# Fitting a helical minibinder to a cyclophilin-like domain

How can a small helical protein cover aromatic rings while satisfying the polar and acidic groups between them? That is the problem posed by this site on a cyclophilin-like domain-containing protein from Methanobrevibacter, where the binder meets both strands and loops.

Target sequence: MKVNDDVFDVELENNSATQELLKALEKSNVTVNATDYGNFEKVGDLGFSLPTNDENFNTSPGDIVLYQGNQISLFYDSHSWSYTKIGKIQNADSNQLKDILGTGDVVLELSLK

Starting binder, 75 residues: MSEEVRQLIEGAQAAIRELRERGKTSPEAAAEAELLLSAYNAVRSAVLKGELTEEQTKEGYRAIIELYEYFKPNN

Predicted starting complex, target first:
Amino acid sequence: MKVNDDVFDVELENNSATQELLKALEKSNVTVNATDYGNFEKVGDLGFSLPTNDENFNTSPGDIVLYQGNQISLFYDSHSWSYTKIGKIQNADSNQLKDILGTGDVVLELSLK
Amino acid sequence: MSEEVRQLIEGAQAAIRELRERGKTSPEAAAEAELLLSAYNAVRSAVLKGELTEEQTKEGYRAIIELYEYFKPNN
């Protein structure tokens, strides 16, 4: 995943949503224009729908989730809600994420490499 | 987005979760939970589109919490 100009590695969850996401990424990268929501996440429209497997989930910085099948979120703080887990950023801590994400909109780019 | 809005988001979500839990044994509570969830997602959608002021955002989530309190049975 790329956040603006910074590239991060993501450990994917193994579920139906991530399997379909991988198929989409094999065809092209996915760009999400994400906005801040609640001072705990950046969220944007995926542009297509994925299967959901919503569960109550307590987020931590770096968690990536799917909401309503068509929204992707990157968390930079703790939050509890019903989400489908997509994955987690592996090479950044909470301070780095807060600095990189800032207070404005960000562009997330999902890719296999 | 302010800390006050974050608290209201969390409050509205907690209300919906509690009502959904009651909905496991009460069809009326399940219907009420779905109503509040629909309202929550409508407010969220408007916020993400930039259609609401901060005060309107607070009012939207606050209304959800107030409806939950109205639906809450008093033991």

All structures and outcomes here are computed from models of the interface, and none is measured. Each mutant is compared with the template, the best design so far, and every replacement is in the binder.

## The strand face and neighbouring loops

Problem: What do S2Y and R44T do to the starting design?

Solution: The mutant is predicted to bind far worse and cannot be placed reliably. Binder Ser2 only grazes the target, but Arg44, on helix 2, lies against target Tyr37 and Tyr67 and hydrogen-bonds to Gln71. Threonine is probably too short for this role, though the bulky Tyr2 may also contribute.

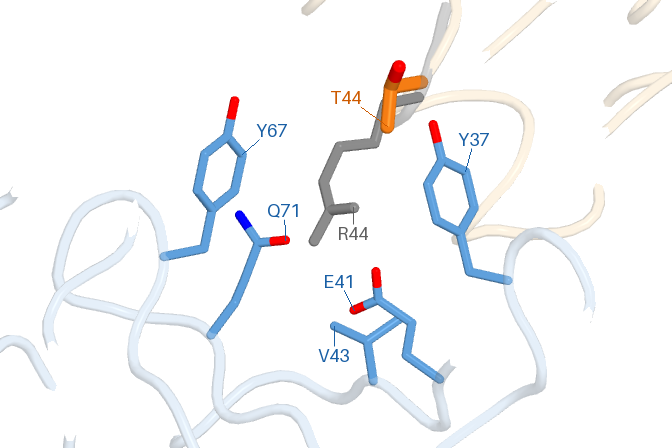
R44T laid onto the template's pose near target Tyr37, Tyr67 and Gln71, with the old side chain gray, the new one orange and target residues blue. These views use one predicted model apiece and draw its polar contacts as dashes; a bond that most other predictions lack is treated as absent in the text.

Problem: How does the template respond to R6K and L48F?

Solution: The pair is predicted to be harmless, and the template stays. On helix 1, Lys6 keeps arginine's salt bridge to target Asp77 and its contact with Phe40, but loses Gly38 and the Asn39 backbone. On helix 2, Phe48 leaves target Tyr37, keeps Val43, reaches Gly44 and Gln71, and adds a backbone hydrogen bond with Thr35. Gains and losses may cancel.

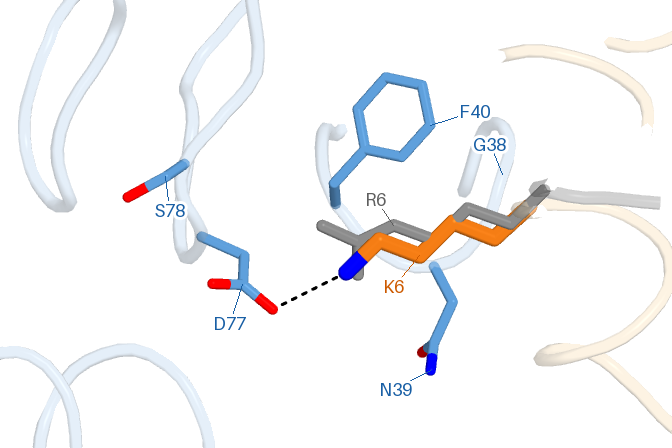
R6K beside target Asn39, Phe40 and Asp77.

Problem: What follows from E10N, Q13M and L48Q?

Solution: Far worse binding is predicted, with no dependable pose. Binder Glu10 has little contact to lose. Methionine, however, cannot reproduce Gln13's hydrogen bond to target His79, and Gln48 puts an amide where leucine covers target Tyr37 and Val43. Either mismatch could matter.

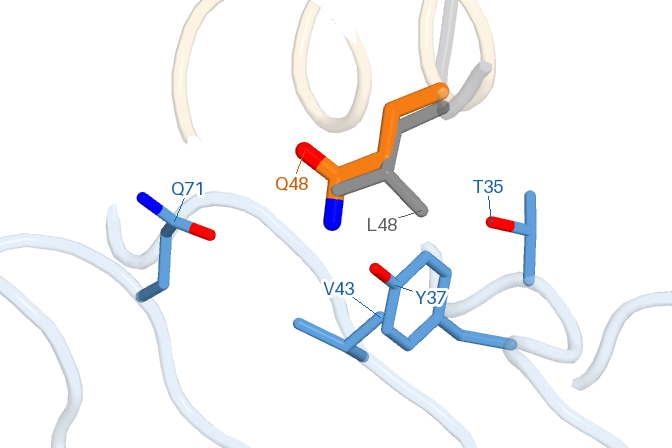
L48Q laid onto the template's pose near target Tyr37 and Val43.

Problem: What happens with S2T, R44H and L48M?

Solution: This mutant is predicted to bind worse, and its placement is uncertain. Thr2 and Met48 are fairly conservative replacements, so suspicion falls on His44, which lacks arginine's reach across the target tyrosines and is usually uncharged.

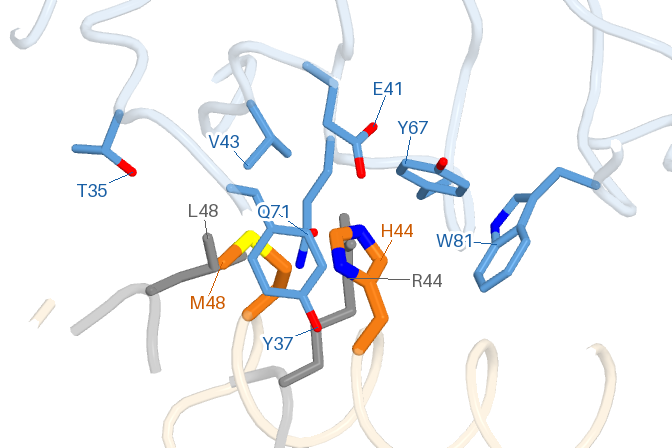
R44H and L48M near target Tyr37, Val43, Tyr67 and Gln71.

## Around the target's Trp81 and Tyr37

Problem: What is the effect of R17H with Y61I?

Solution: Predicted binding hardly changes, so the template stands. On helix 1, His17 gives up arginine's contact with target Trp81 and its hydrogen bond to the Ser80 backbone. On helix 3, Ile61 loses tyrosine's hydrogen bond to target Tyr37. These contacts appear dispensable, although binder Ile9 may compensate by reaching target Phe40.

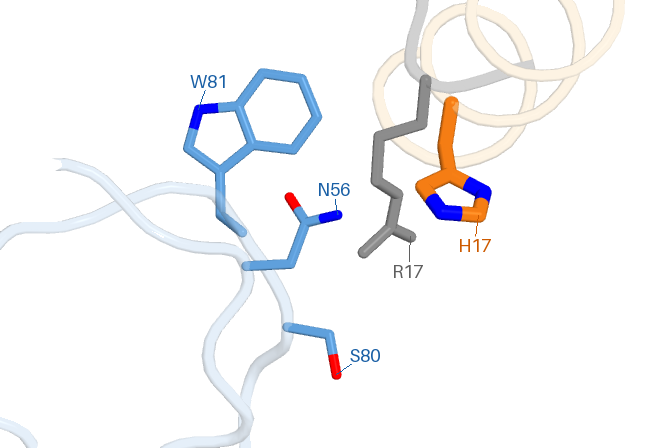
R17H near target Asn56, Ser80 and Trp81.

Problem: How do Q13E, R17Q and N41D fare?

Solution: Together they are predicted to be harmless, and none is carried forward. Binder Glu13, on helix 1, matches glutamine's length and preserves the contacts with target His79 and Trp81. Gln17 keeps Trp81 but loses Ser80. On helix 2, Asp41 lies less closely against target Tyr67 than asparagine does, yet hydrogen-bonds to both Tyr67 and Gln68.

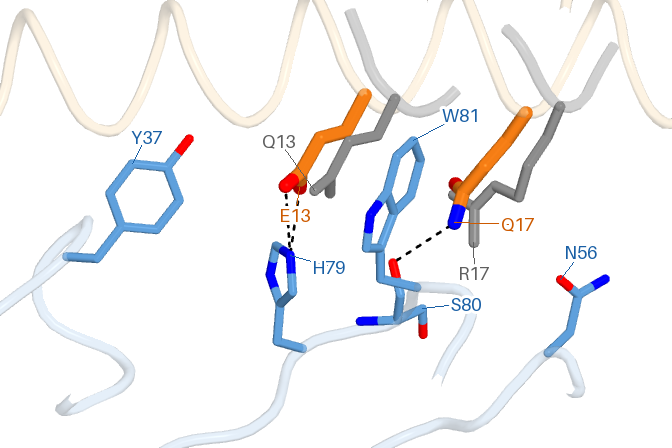
Q13E and R17Q beside target His79, Ser80 and Trp81.

Problem: What comes of M1L, R6H and R17P?

Solution: The combination is predicted to be harmful and yields no trustworthy pose. Leu1 alters the binder's tip, beside target Tyr37 and Gly38. His6 is poorly suited to arginine's salt bridge with target Asp77, and Pro17 could distort helix 1. Their effects cannot be separated.

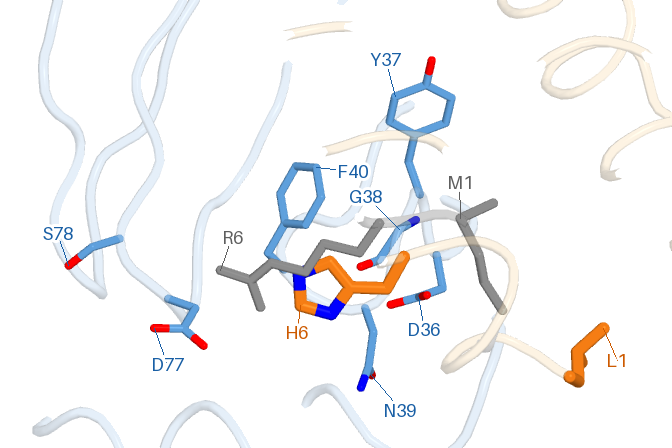
R6H and M1L near target Tyr37, Gly38, Asn39 and Asp77.

Problem: What do L37I and R44N do on helix 2?

Solution: They are predicted to be very harmful, leaving the pose unresolved. Isoleucine changes the branching of binder Leu37, which rests against target Trp81. Asn44 remains polar but lacks the long chain that spans target Tyr37 and Tyr67, suggesting that polarity alone is insufficient there.

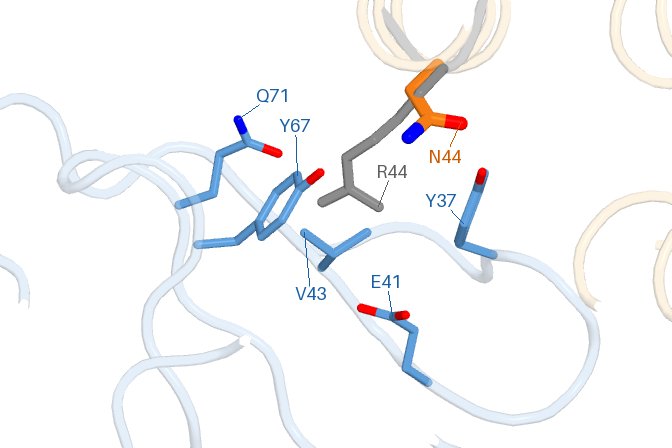
R44N laid onto the template's pose near target Tyr37, Tyr67 and Gln71.

Problem: How does the binder respond to M1L, Q13F and Y61M?

Solution: It is predicted to bind worse and has no reliable placement. Since Ile61 was tolerated earlier, losing that tyrosine is a weak explanation. More plausibly, Phe13 adds bulk beside target Trp81 while removing the hydrogen bond to His79. Leu1 cannot be excluded.

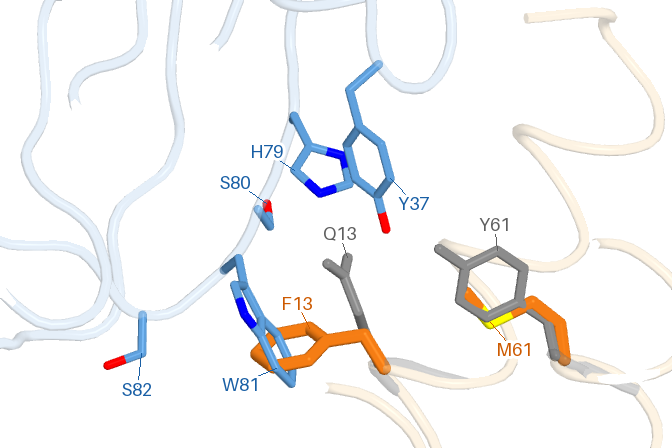
Q13F and Y61M laid onto the template's pose near target Tyr37, His79 and Trp81.

## The edges of the interface

Problem: What results from Q13E, L48F and P73K?

Solution: This mutant is predicted to bind better and becomes the template. Binder Glu13 preserves glutamine's contacts, while Lys73, like proline, stays clear of the target. Phe48 trades target Tyr37 for a broader patch comprising Val43, Gly44, Asp45 and Gln71, plus the backbone hydrogen bond with Thr35. Binder Arg44 also gains a salt bridge to target Glu41. Wider coverage may help, but no replacement is isolated.

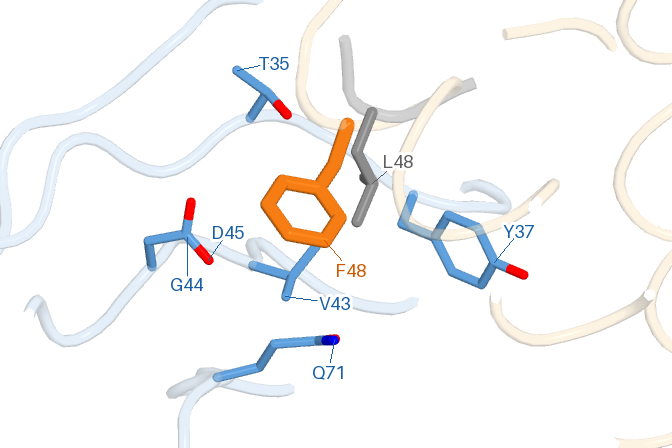
L48F beside target Thr35, Val43, Gly44, Asp45 and Gln71.

Problem: What do M1S, R20Q and Y61F do to this template?

Solution: Far better binding is predicted, and all three are carried forward. Ser1 abandons methionine's contacts with the target's Tyr37 to Asn39 stretch, and binder Ser2 now hydrogen-bonds to Asn39. Phe61 stays against target Tyr37 without tyrosine's hydrogen bond. Position 20 remains off the interface, while binder Arg17 moves its hydrogen bond from target Ser80 to Asn56. These shifts do not readily explain so large a gain.

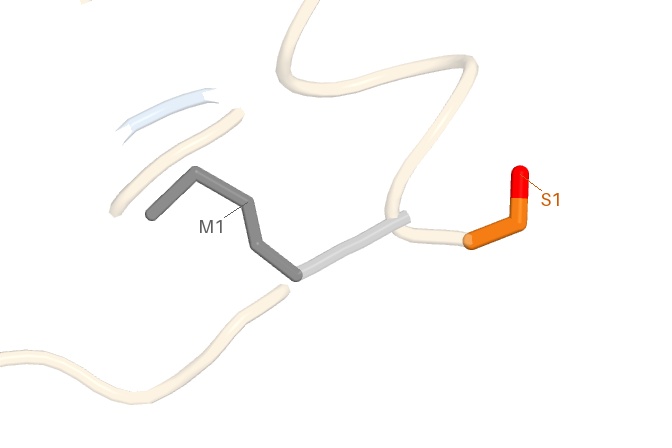
M1S, with the old binder laid onto the new pose and no target residue close enough to draw.

Problem: What is the effect of Q7E, F48L and K49R?

Solution: They are predicted to be harmless, and the template is retained. Neither Glu7 nor Arg49 holds a lasting target contact. Leu48 returns to target Tyr37 and Val43, and binder Arg44 loses its salt bridge to target Glu41. Phenylalanine's wider coverage therefore seems optional in this setting.

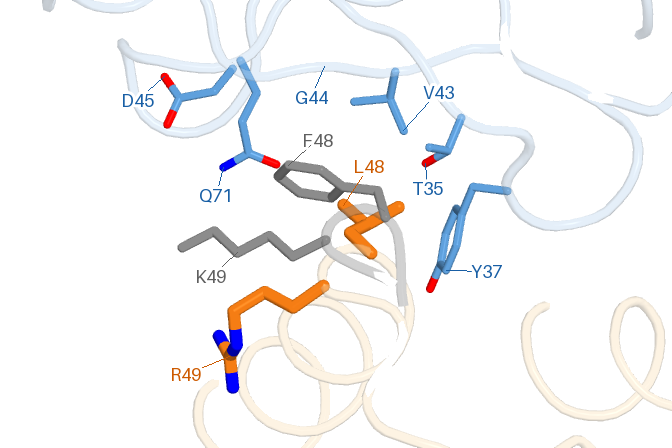
F48L and K49R near target Tyr37, Val43 and Asp45.

Problem: How do I16V, R44Q and F61L fare?

Solution: The mutant is predicted to bind far worse, with no convincing pose. Val16 offers less surface to target Trp81, and Leu61 removes the ring beside target Tyr37. Gln44 cannot form arginine's salt bridge to target Glu41. Every mutant lacking Arg44 does poorly, which implicates it, though each carries other replacements.

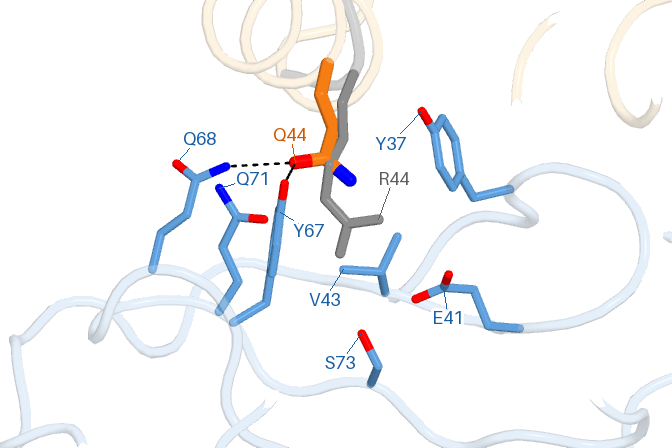
R44Q near target Tyr37, Glu41, Tyr67 and Gln71.

Problem: What happens with E32I and K49R on helix 2?

Solution: The pair is predicted to be helpful and enters the template. Position 32 makes no lasting target contact before or after. Whereas Lys49 only brushes target Asp45, Arg49 forms a salt bridge with it. That may explain the gain, but the bridge was absent in the earlier mutant with Leu48, so it seems to depend on context, and Ile32 could act indirectly.

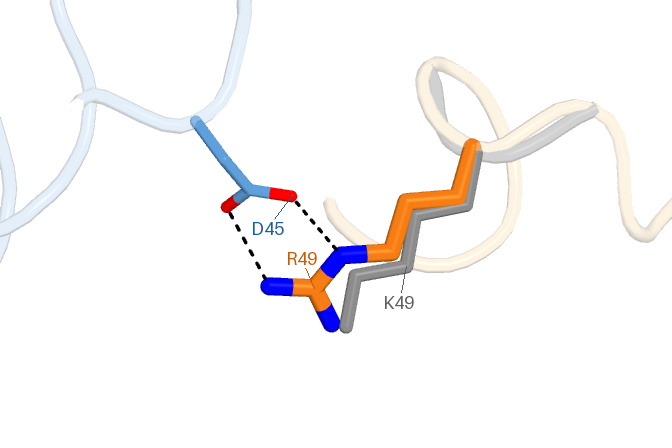
K49R beside target Asp45.

Problem: What follows from N41S, S45N and F48Y?

Solution: Predicted binding is worse despite new hydrogen bonds. Binder Tyr48 keeps phenylalanine's contacts and bonds to target Asp45, while Asn45 bonds to target Gln71, which serine only skims. Ser41 bonds to target Gln68 but loses Tyr67, which both asparagine and aspartate engage. That loss, or the cost of stripping water from added polar groups, may outweigh the gains.

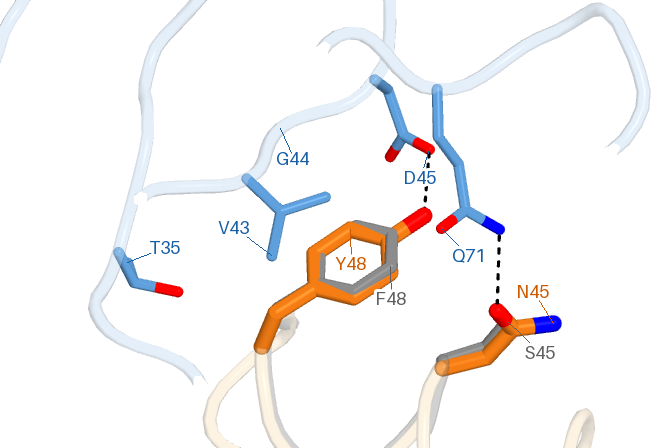
F48Y and S45N near target Val43, Asp45 and Gln71.

## Along the binder's first helix

Problem: What do E13A, I16L and R17K do?

Solution: They are predicted to be very harmful, although all three positions still touch target Trp81. Lys17 exchanges arginine's hydrogen bond to target Asn56 for one to Ser80. Ala13 loses target His79, which binder Glu10 picks up instead. Since position 17 tolerates histidine and glutamine, Ala13 or the altered shape of Leu16 is the likelier cause.

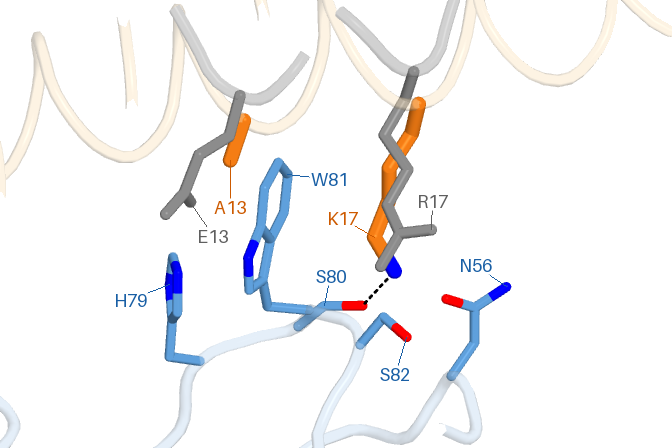
R17K and E13A near target Asn56, His79, Ser80 and Trp81.

Problem: How does the template respond to R6M, E13D and L37A?

Solution: This mutant is predicted to bind far worse and cannot be positioned with confidence. Met6 lacks the charge for target Asp77 and arginine's hydrogen bonds to the Asn39 and Ser78 backbones. Asp13 keeps glutamate's charge but may fall short of target His79. Ala37 shrinks a side chain that now only grazes the target but may support the binder's fold.

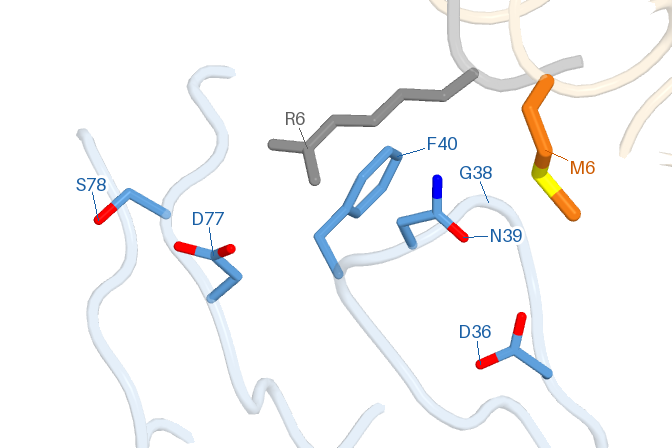
R6M near target Asn39, Phe40, Asp77 and Ser78.

Problem: What comes of S2A, E3Q and R6H?

Solution: Far worse binding is predicted. Binder Ala2 loses serine's hydrogen bond to target Asn39, and position 3 remains marginal. His6 still touches target Phe40 and bonds to the Gly38 backbone, but loses the Asn39 and Ser78 bonds and the Asp77 salt bridge. With lysine tolerated earlier, this suggests that position 6 needs a long, positive side chain.

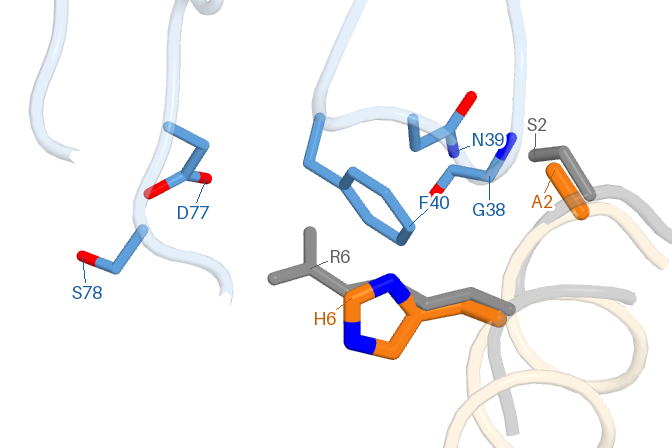
R6H and S2A near target Gly38, Asn39, Phe40 and Asp77.

## What this target wants

The best design carries M1S, Q13E, R20Q, E32I, L48F, K49R, Y61F and P73K. It is predicted to bind far better than the starting design, with a confidently modelled interface.

Final binder: SSEEVRQLIEGAEAAIRELQERGKTSPEAAAIAELLLSAYNAVRSAVFRGELTEEQTKEGFRAIIELYEYFKKNN

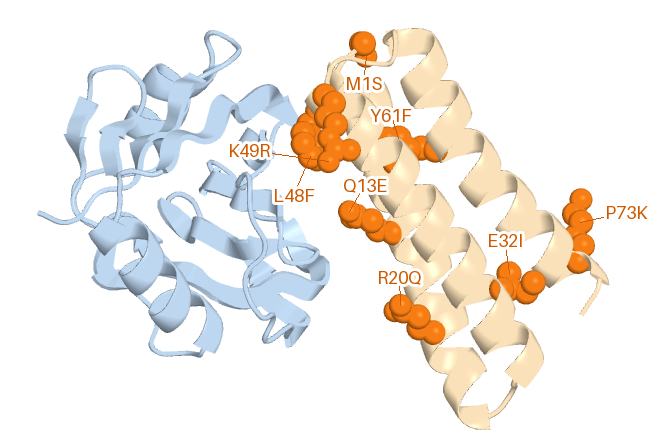
The final complex, with the target pale blue, the binder pale orange and side chains that differ from the start as orange spheres.

The predictions favor long side chains that combine nonpolar contact with a polar tip, though every inference rests on combined replacements. Binder Arg44 spans target Tyr37 and Tyr67 while engaging Glu41 and Gln71. Position 6 suits arginine, or perhaps lysine, against target Phe40 and Asp77. Position 13 suits glutamate or glutamine, lying against target Trp81 and bonding to His79.

Around these, the models favor covering target Tyr37 with binder Ile9, Val47 and Phe61, and target Trp81 with binder Ile16 and Tyr40. Position 48 takes phenylalanine or leucine over target Val43, and position 41 takes asparagine or aspartate at target Tyr67. Binder Ser2 and Arg49 add peripheral links to target Asn39 and Asp45, while positions 17 and 61 allow some variety.

The predictions argue against shortening or neutralizing binder positions 6 and 44, making position 13 shorter or nonpolar, placing proline within helix 1, and adding hydrogen bonds at the expense of close contact with the target's rings.